Client: The target is an AlpA family phage regulatory protein from Gammaproteobacteria, possibly one domain of it: MLHCSGQCERLVREADRRAITGVTRTLWWKMEREGLAPKRVRLSIHCVAWRLSDLLWWIEQRKAA
The starting antibody Fv, heavy chain (H:) then light chain (L:), each numbered sequentially: VH: QVQLVQSGAEVKKPGSSVKVSCKASGGTSRYSSYSWVRQAPGQGLEWMGWILLASGRTNYAQKFQGRVIITADESSNTAYMELNSLKSEDTAVYYCAKESVKSSILGGRIRYYLEDIWGQGTMVTVSS VL: DIVLTQTPLSLPVSLGDQASISCRSSQSLEDLLGIINLHWYLQKPGQSPKLLIYKVSNRASGVPDRFSGSGSGTDFTLKISRVEAEDLGVYFCSQKLGFKSITFGAGTKLELK

Predicted structure:
């Protein structure tokens, strides 16, 4: 399937996204609509997720200062 | 310490394409982003687009949408910018810039800071 | 796109003067979590731009403490307490709001009278 040396992409669903980012669902989804957070990936008609690499990048940008 | 080395100057005819490379050396975080910014002679800075290294996600300035392609090769720590359908107005110095968050230990504490490193620039001249 | 308006476009100074450069944005640069990604760069003649100040007020590595940044909302200021010859060049503000476009101000040329 997907193969990479060192790190592989992982798709995370809402519960894990919230745990990783620490942002409530309402605020995160508002941020996403306003272009302030990484956009979701649609896995199927009824299933959305976020790339872990996007979430970790987003977190890293918040650490400076 | 990280350095960015860009490919050499190019002279192009209108209607052709150019692909500029930007190789990072030294320690590089997977959670870096690369931006491409150009500067026409005597003018200011104009952002063209960025790529997130880890995910490959790109975003392009609307002015360049459809003409610019930004890619990165994580294994070689190299970012690329290709600009198609060149016009005389595209004559400029093209810069790559890499942004990442770094940490250091100072006085027993972890401190985070922004690292923003620019390449030397690549002159692209578009003339008949 | 977010427009950044810098004033003045040219700032003649004598060495040792205090200098102040303004950057005003067409909309608030604060995200919904209170982060403002407003940065300042200096481009000396014949050189690539170099980061001076990030996130409004944080000095980049190696930047002397005579440089300071401040501001909020739409109005931002870069100050140089005592101008030295090495400070001459063109200053740009830039913004990075979320995952959208990055924009730059038109630049302010700091030059000797």
């Amino acid at each position: 399937m997907l193969h990479c040396s060192g790190q592989c992409e992982r798709l995370v669903r809402e519960a894990d996204r919230r745990a990783i980012t620490g942002v409530t669902r309402t605020l995160w989804w508002k941020m996403e609509r306003e272009g302030l957070a990484p956009k979701r990936v649609r896995l199927s008609i009824h299933c959305v997720a976020w790339r872990l690499s996007d979430l970790l990048w987003w977190i890293e940008q918040r650490k400076a200062a | 310490q990280v350095q960015l080395v860009q490919s050499g100057a190019e002279v192009k005819k209108p209607g052709s394409s150019v692909k500029v490379s930007c190789k990072a050396s030294g320690g590089t975080s997977r959670y870096s982003s690369y931006s491409w910014v150009r500067q026409a002679p005597g003018q200011g800075l104009e952002w063209m687009g960025w790529i997130l290294l880890a995910s490959g996600r790109t975003n392009y300035a609307q002015k360049f949408q459809g003409r610019v392609i930004i890619t990165a090769d994580e294994s070689s720590n190299t970012a690329y910018m290709e600009l198609n359908s060149l016009k005389s107005e595209d004559t400029a110095v093209y810069y790559c810039a890499k942004e990442s968050v770094k940490s250091s230990i100072l006085g027993g504490r972890i401190r985070y800071y922004l690292e923003d490193i620019w390449g030397q620039g690549t002159m692209v001249t578009v003339s008949s | 796109d977010i427009v950044l308006t810098q004033t003045p476009l040219s700032l003649p100074v004598s060495l040792g003067d205090q200098a102040s450069i303004s950057c005003r944005s067409s909309q608030s640069l604060e995200d919904l979590l209170g982060i403002i990604n407003l940065h300042w760069y200096l481009q000396k003649p014949g050189q690539s731009p170099k980061l001076l100040i990030y996130k409004v007020s944080n000095r980049a590595s190696g930047v002397p403490d005579r440089f300071s940044g401040s501001g909020s909302g739409t109005d931002f200021t870069l100050k140089i307490s005592r101008v030295e010859a090495e400070d001459l060049g063109v200053y740009f503000c830039s913004q990075k709001l979320g995952f959208k476009s990055i924009t730059f101000g038109a630049g302010t040329k700091l030059e000797l009278k």
Every structure and outcome here is computed, not measured, so real binding may not follow these predictions. Round one is H:V101I, in the third heavy-chain loop. What does the valine touch?

Consultant: That can't be said, because the starting design has no reliable modelled pose. The substitution adds one carbon to a greasy side chain. It is inferior by the score, and the reference stays. The isoleucine model is no more trustworthy, so the cause is open.

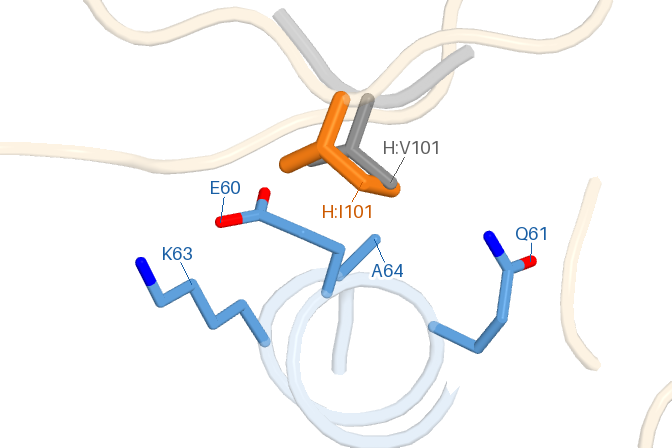
H:V101I, with the old side chain in gray, the new one in orange and target residues Glu60, Gln61, Lys63 and Ala64 in blue. Throughout, dashed lines are the polar contacts of just the one model drawn; the text goes by what most predictions agree on, which may be fewer bonds.

Client: Next is H:R30E/H:Y112H/L:Y54H/L:F99H: a charge reversal in the first heavy loop, and three aromatics turned to histidine in the third heavy loop, the light framework and the third light loop.

Consultant: The old contacts are again unknown. The combination brings a predicted loss and is dropped. With no dependable pose before or after, the loss can't be pinned on any one of the four.

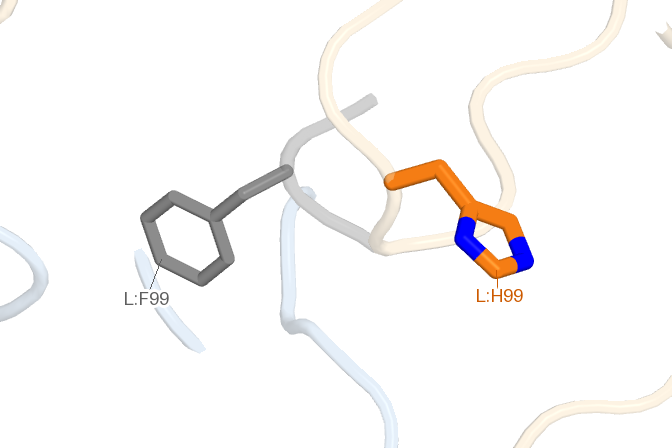
L:F99H, with the old binder laid onto the new pose and no target residue close enough to be drawn.

Client: Then H:S33M/H:R57D/H:E99Y/L:G98F, with one change in each heavy loop and one in the third light loop. Two alter charge and two add bulk.

Consultant: The reference still offers no contacts to judge by. By the score, the quadruple variant is inferior, so it goes no further. Its own pose is unreliable too, and the four effects stay tangled.

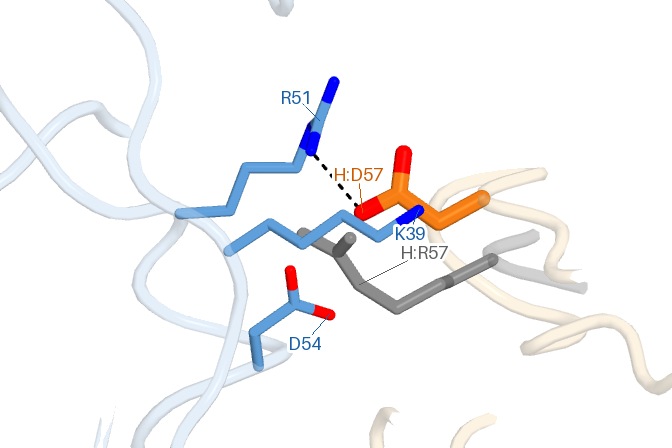
H:R57D, shown with target residues Lys39, Arg51 and Asp54.

Client: What about H:L114A, which trims a large greasy residue late in the third heavy loop?

Consultant: What Leu114 touches is not known at this stage. Trimming it gives a predicted loss, and the leucine is kept. Alanine offers much less greasy surface, which may matter, but no clear pose confirms it.

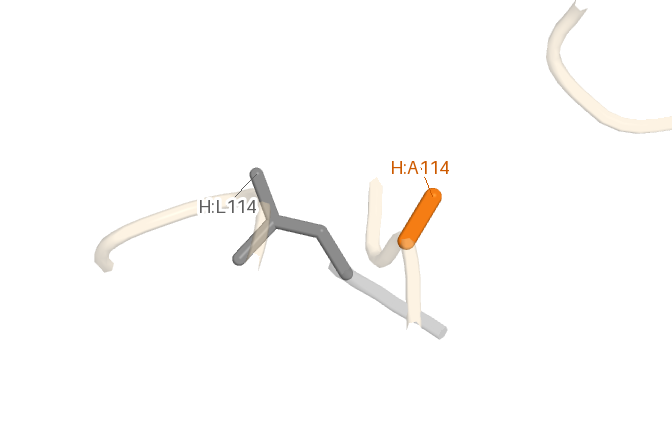
H:L114A, with the old binder laid onto the new pose and no target residue close enough to be drawn.

Client: L:K100D puts a negative charge where the third light loop has a positive one.

Consultant: Lys100 has no dependable contacts in the reference. Aspartate is inferior by the score, and lysine remains. The swap both shortens the side chain and reverses its charge; either could be to blame, and the model doesn't settle it.

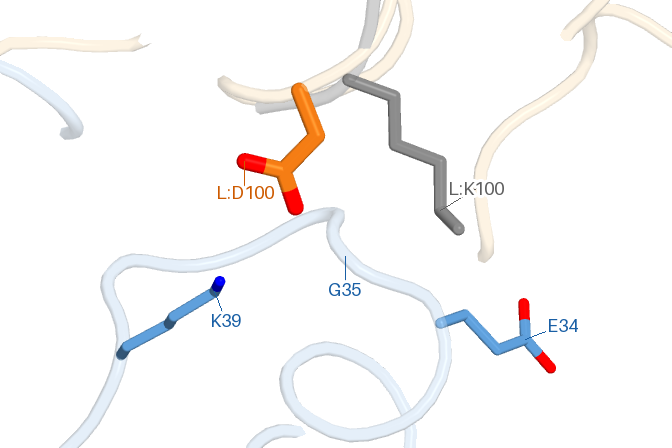
L:K100D, shown with target residues Glu34, Gly35 and Lys39.

Client: H:S55T is gentler: one extra methyl group in the second heavy loop, with the hydroxyl kept.

Consultant: Ser55's contacts are equally uncertain. Even so, the predicted result is a loss, and the serine stays. The added methyl may be unwelcome, though no trustworthy pose shows why.

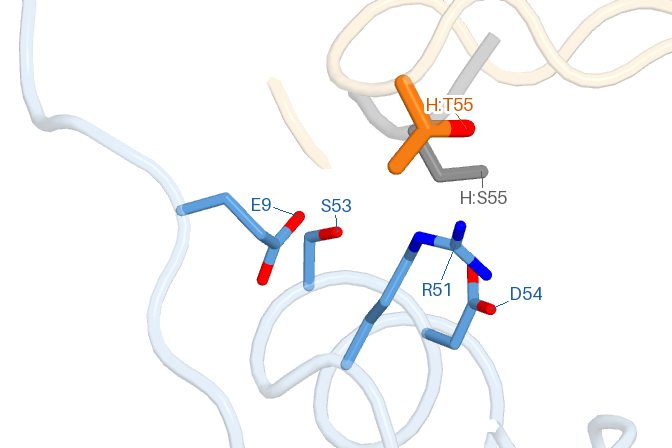
H:S55T, shown with target residues Glu9, Arg51, Ser53 and Asp54.

Client: Back to position 100 of the light chain, now with L:K100R, which keeps the positive charge.

Consultant: The lysine's contacts are still undefined. Arginine is superior by the score and becomes the reference. A confident pose now appears, in which the Arg100 side chain hydrogen-bonds to the backbone of target Glu34 and lies against Gly35. Arginine's larger, hydrogen-bonding head group probably helps.

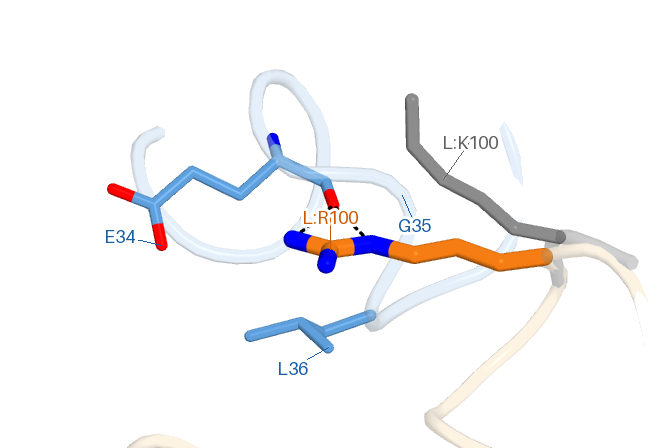
L:K100R, shown with target residues Glu34, Gly35 and Leu36.

Client: With contacts to read, consider H:S32K/L:F99W. What do the old residues do?

Consultant: H:Ser32, in the first heavy loop, only grazes target Trp57. L:Phe99 does far more: it nestles against Ala37, Pro38, Trp57 and Trp58, and its backbone hydrogen-bonds with that of Gly35. The pair causes a large predicted loss and is rejected, with no reliable pose left. Tryptophan may be too bulky for phenylalanine's place, but the lysine could share the blame.

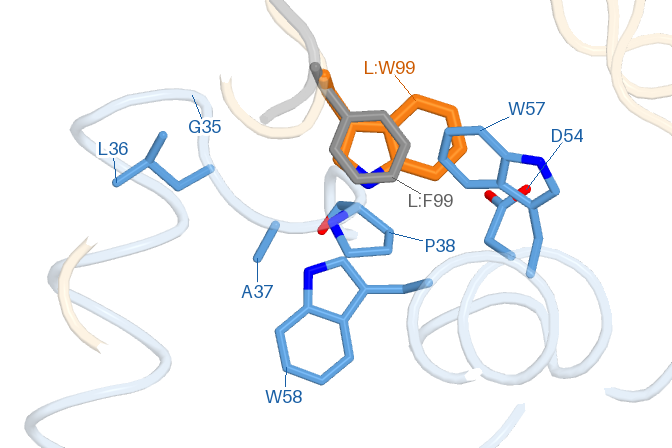
L:F99W, shown with target residues Gly35, Leu36, Ala37, Pro38, Asp54, Trp57 and Trp58.

Client: H:Y112K swaps an aromatic for a positive charge in the third heavy loop.

Consultant: Tyr112 rests on target Lys63. The score hardly moves, so the reference is unchanged. Lys112 still lies along Lys63, gains a salt bridge with Glu60 and adds a backbone-to-backbone hydrogen bond with Ala65. Meanwhile, the light chain loses contacts from Lys55 to Ala64, Lys96 to Trp57 and Phe99 to Trp58. The gains and losses may roughly cancel.

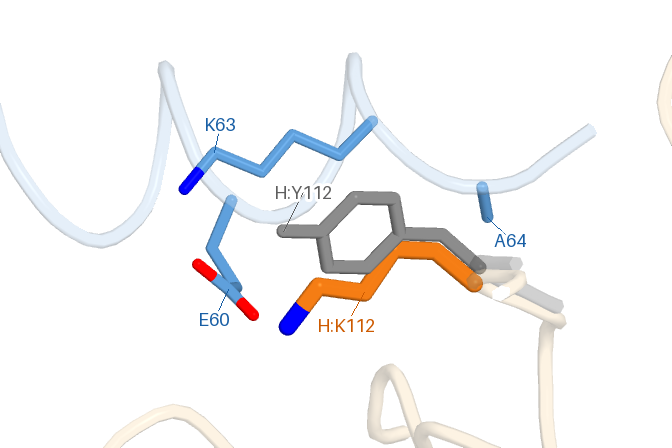
H:Y112K, shown with target residues Glu60, Lys63 and Ala64.

Client: L:L33V shortens a greasy side chain in the first light loop.

Consultant: Leu33 fits among target Leu27, Met31, Trp58 and Arg62. Valine is inferior by the score, and the leucine stays. The variant has no dependable pose. Valine is smaller, so it probably covers less of that greasy patch.

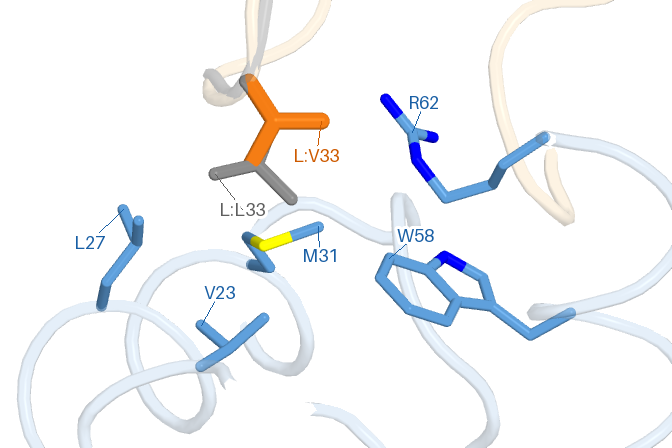
L:L33V, shown with target residues Val23, Leu27, Met31, Trp58 and Arg62.

Client: Now L:D31K/L:R100L, which changes the charge at both ends of the light-chain contact.

Consultant: Asp31, in the first light loop, forms a salt bridge with target Arg62 and touches Leu36. Arg100 holds the backbone of Glu34 and lies on Gly35. Together, the substitutions produce a large predicted loss and are discarded, and the confident pose disappears. Lysine would repel Arg62, and leucine's side chain cannot hydrogen-bond, so both may contribute.

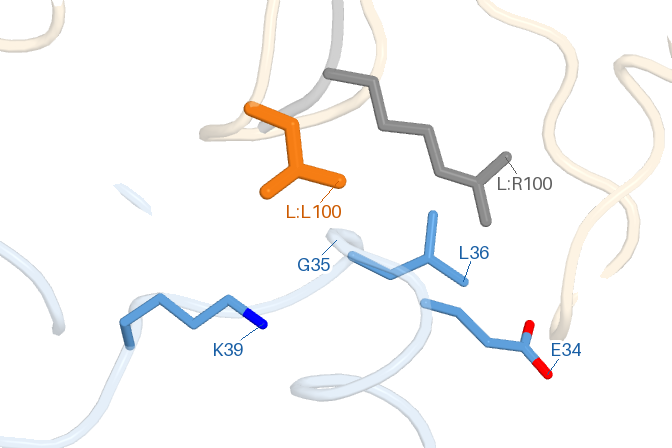
L:R100L, shown with target residues Glu34, Gly35, Leu36 and Lys39.

Client: Next comes H:S32D/H:L52I/L:I35L/L:L97I, three of them swaps between leucine and isoleucine.

Consultant: H:Ser32 grazes Trp57, and H:Leu52, in the second heavy loop, packs against the same tryptophan. L:Ile35 lies on Arg62 and L:Leu97 on Leu36. Overall there is no real change by the score, and the set is not adopted. The three greasy replacements keep their partners, while Asp32 has no steady contact. Elsewhere, H:Trp50 reaches Trp57 and H:Glu74 hydrogen-bonds to Gln7, but L:Phe99 loses Trp58. Similar greasy side chains probably do similar work here.

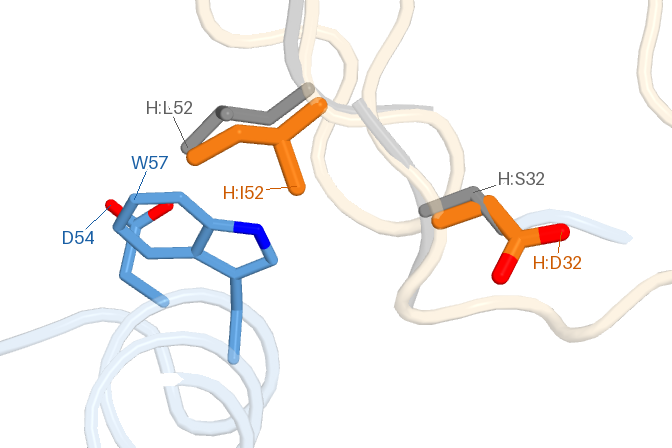
H:L52I and H:S32D, shown with target residues Asp54 and Trp57.

Client: What if L:I35L is made alone?

Consultant: Ile35 rests on target Arg62. By the score, the single substitution is superior, and it joins the reference. Leu35 keeps the Arg62 contact, yet H:Val101 loses Glu60 and Gln61, and L:Phe99 loses Trp58. The contact list therefore doesn't explain the gain.

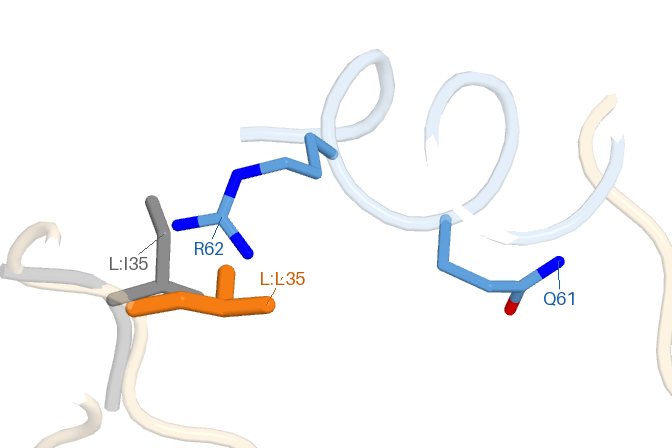
L:I35L, shown with target residues Gln61 and Arg62.

Client: H:Y31D/H:S32D/H:L52G/L:L97V strips greasy surface from several loops at once.

Consultant: H:Tyr31 covers target Leu56, Trp57 and Glu60. Ser32 grazes Trp57, Leu52 packs on it, and L:Leu97 meets Leu36. The predicted loss is large, the reference stands, and no reliable pose survives. Aspartate and glycine are poor partners for a greasy, aromatic surface, which likely hurts, but the round can't rank the four.

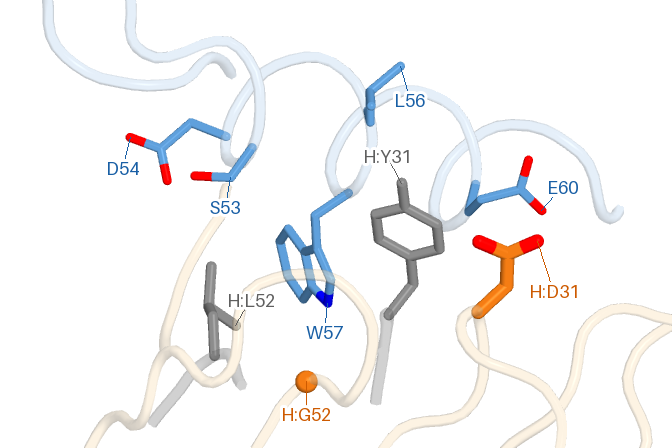
H:Y31D and H:L52G, shown with target residues Ser53, Asp54, Leu56, Trp57 and Glu60.

Client: Position 31 returns in H:Y31I/H:Y113E. The second substitution is in the third heavy loop.

Consultant: Tyr31 has the same three partners, Leu56, Trp57 and Glu60, while Tyr113 makes only slight contact with Ala64. The pair gives a predicted gain and is carried forward. Ile31 keeps all three partners, and Glu113 still just brushes Ala64. H:Ser33 and H:Glu99 now reach Trp57 and H:Arg57 reaches Asp54, though L:Lys96 leaves Trp57. A greasy residue evidently suits position 31 in the model, but the gain can't be divided between the two.

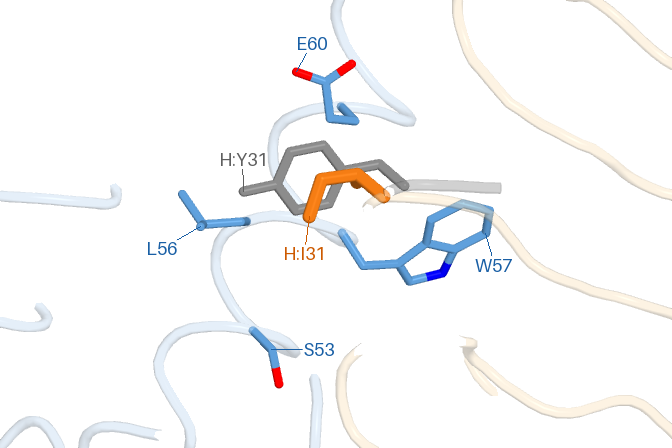
H:Y31I, shown with target residues Ser53, Leu56, Trp57 and Glu60.

Client: And H:S32A/H:L52I/H:A54G/H:L114F?

Consultant: Ser32 grazes Trp57, Leu52 packs on it, Ala54 lightly meets Glu9 and Ser53, and Leu114 skims Ala64. The set is far superior by the score and becomes the reference. Ala32, Ile52 and Phe114 keep those partners, while Gly54 keeps only Ser53. Next door, H:Ser55 now packs on Arg51, and its backbone hydrogen-bonds to Ser53. In exchange, H:Glu99 loses its hydrogen bond to Gln61, H:Val101 loses Ala64, and L:Lys55 loses its hydrogen bond to Ala64's backbone. Small Gly54 may give Ser55 room, but no variant isolates it.

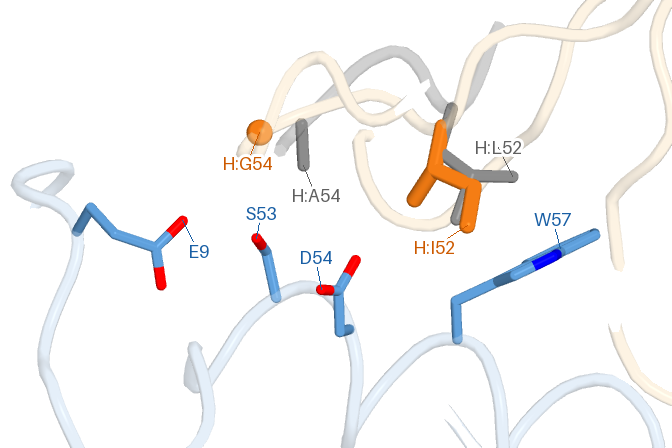
H:L52I and H:A54G, shown with target residues Glu9, Ser53, Asp54 and Trp57.

Client: So which design ends up best, and what does this target want from a binder?

Consultant: This latest reference is the best overall, far superior to the start by the score: VH: QVQLVQSGAEVKKPGSSVKVSCKASGGTSRIASYSWVRQAPGQGLEWMGWIILGSGRTNYAQKFQGRVIITADESSNTAYMELNSLKSEDTAVYYCAKESVKSSILGGRIRYEFEDIWGQGTMVTVSS VL: DIVLTQTPLSLPVSLGDQASISCRSSQSLEDLLGLINLHWYLQKPGQSPKLLIYKVSNRASGVPDRFSGSGSGTDFTLKISRVEAEDLGVYFCSQKLGFRSITFGAGTKLELK

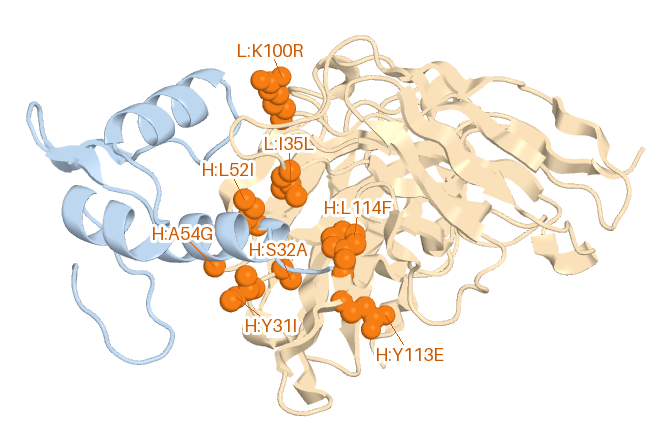
The whole final complex, with the target pale blue, the binder pale orange and the side chains that differ from the start as orange spheres.

Consultant: The predictions favor a greasy centre with polar anchors around it. On the target's Trp57 face, heavy positions 31 and 52 suit greasy side chains: isoleucine appears at both in the best design, while the set bringing aspartate and glycine there fares far worse. Light Phe99 covers Ala37, Pro38, Trp57 and Trp58, and the sets replacing it with histidine or tryptophan both lose. Light Leu33 should keep its full length, since valine alone is inferior. Leucine at light 35 is favored, for reasons the contacts don't show.

Around that centre, light Arg100 grips Glu34's backbone; lysine and aspartate each score lower there, and leucine fails in a pair. Light Asp31 pairs with Arg62, and heavy Arg57 with Asp54, so reversing either charge looks unwise, though both reversals are tested only in company. Heavy Ser55 is best left alone, as even threonine scores lower. Heavy 112 is more tolerant, with tyrosine and lysine about equal. At heavy 114, alanine is inferior to leucine, while phenylalanine appears only within a winning set, so its own worth remains uncertain.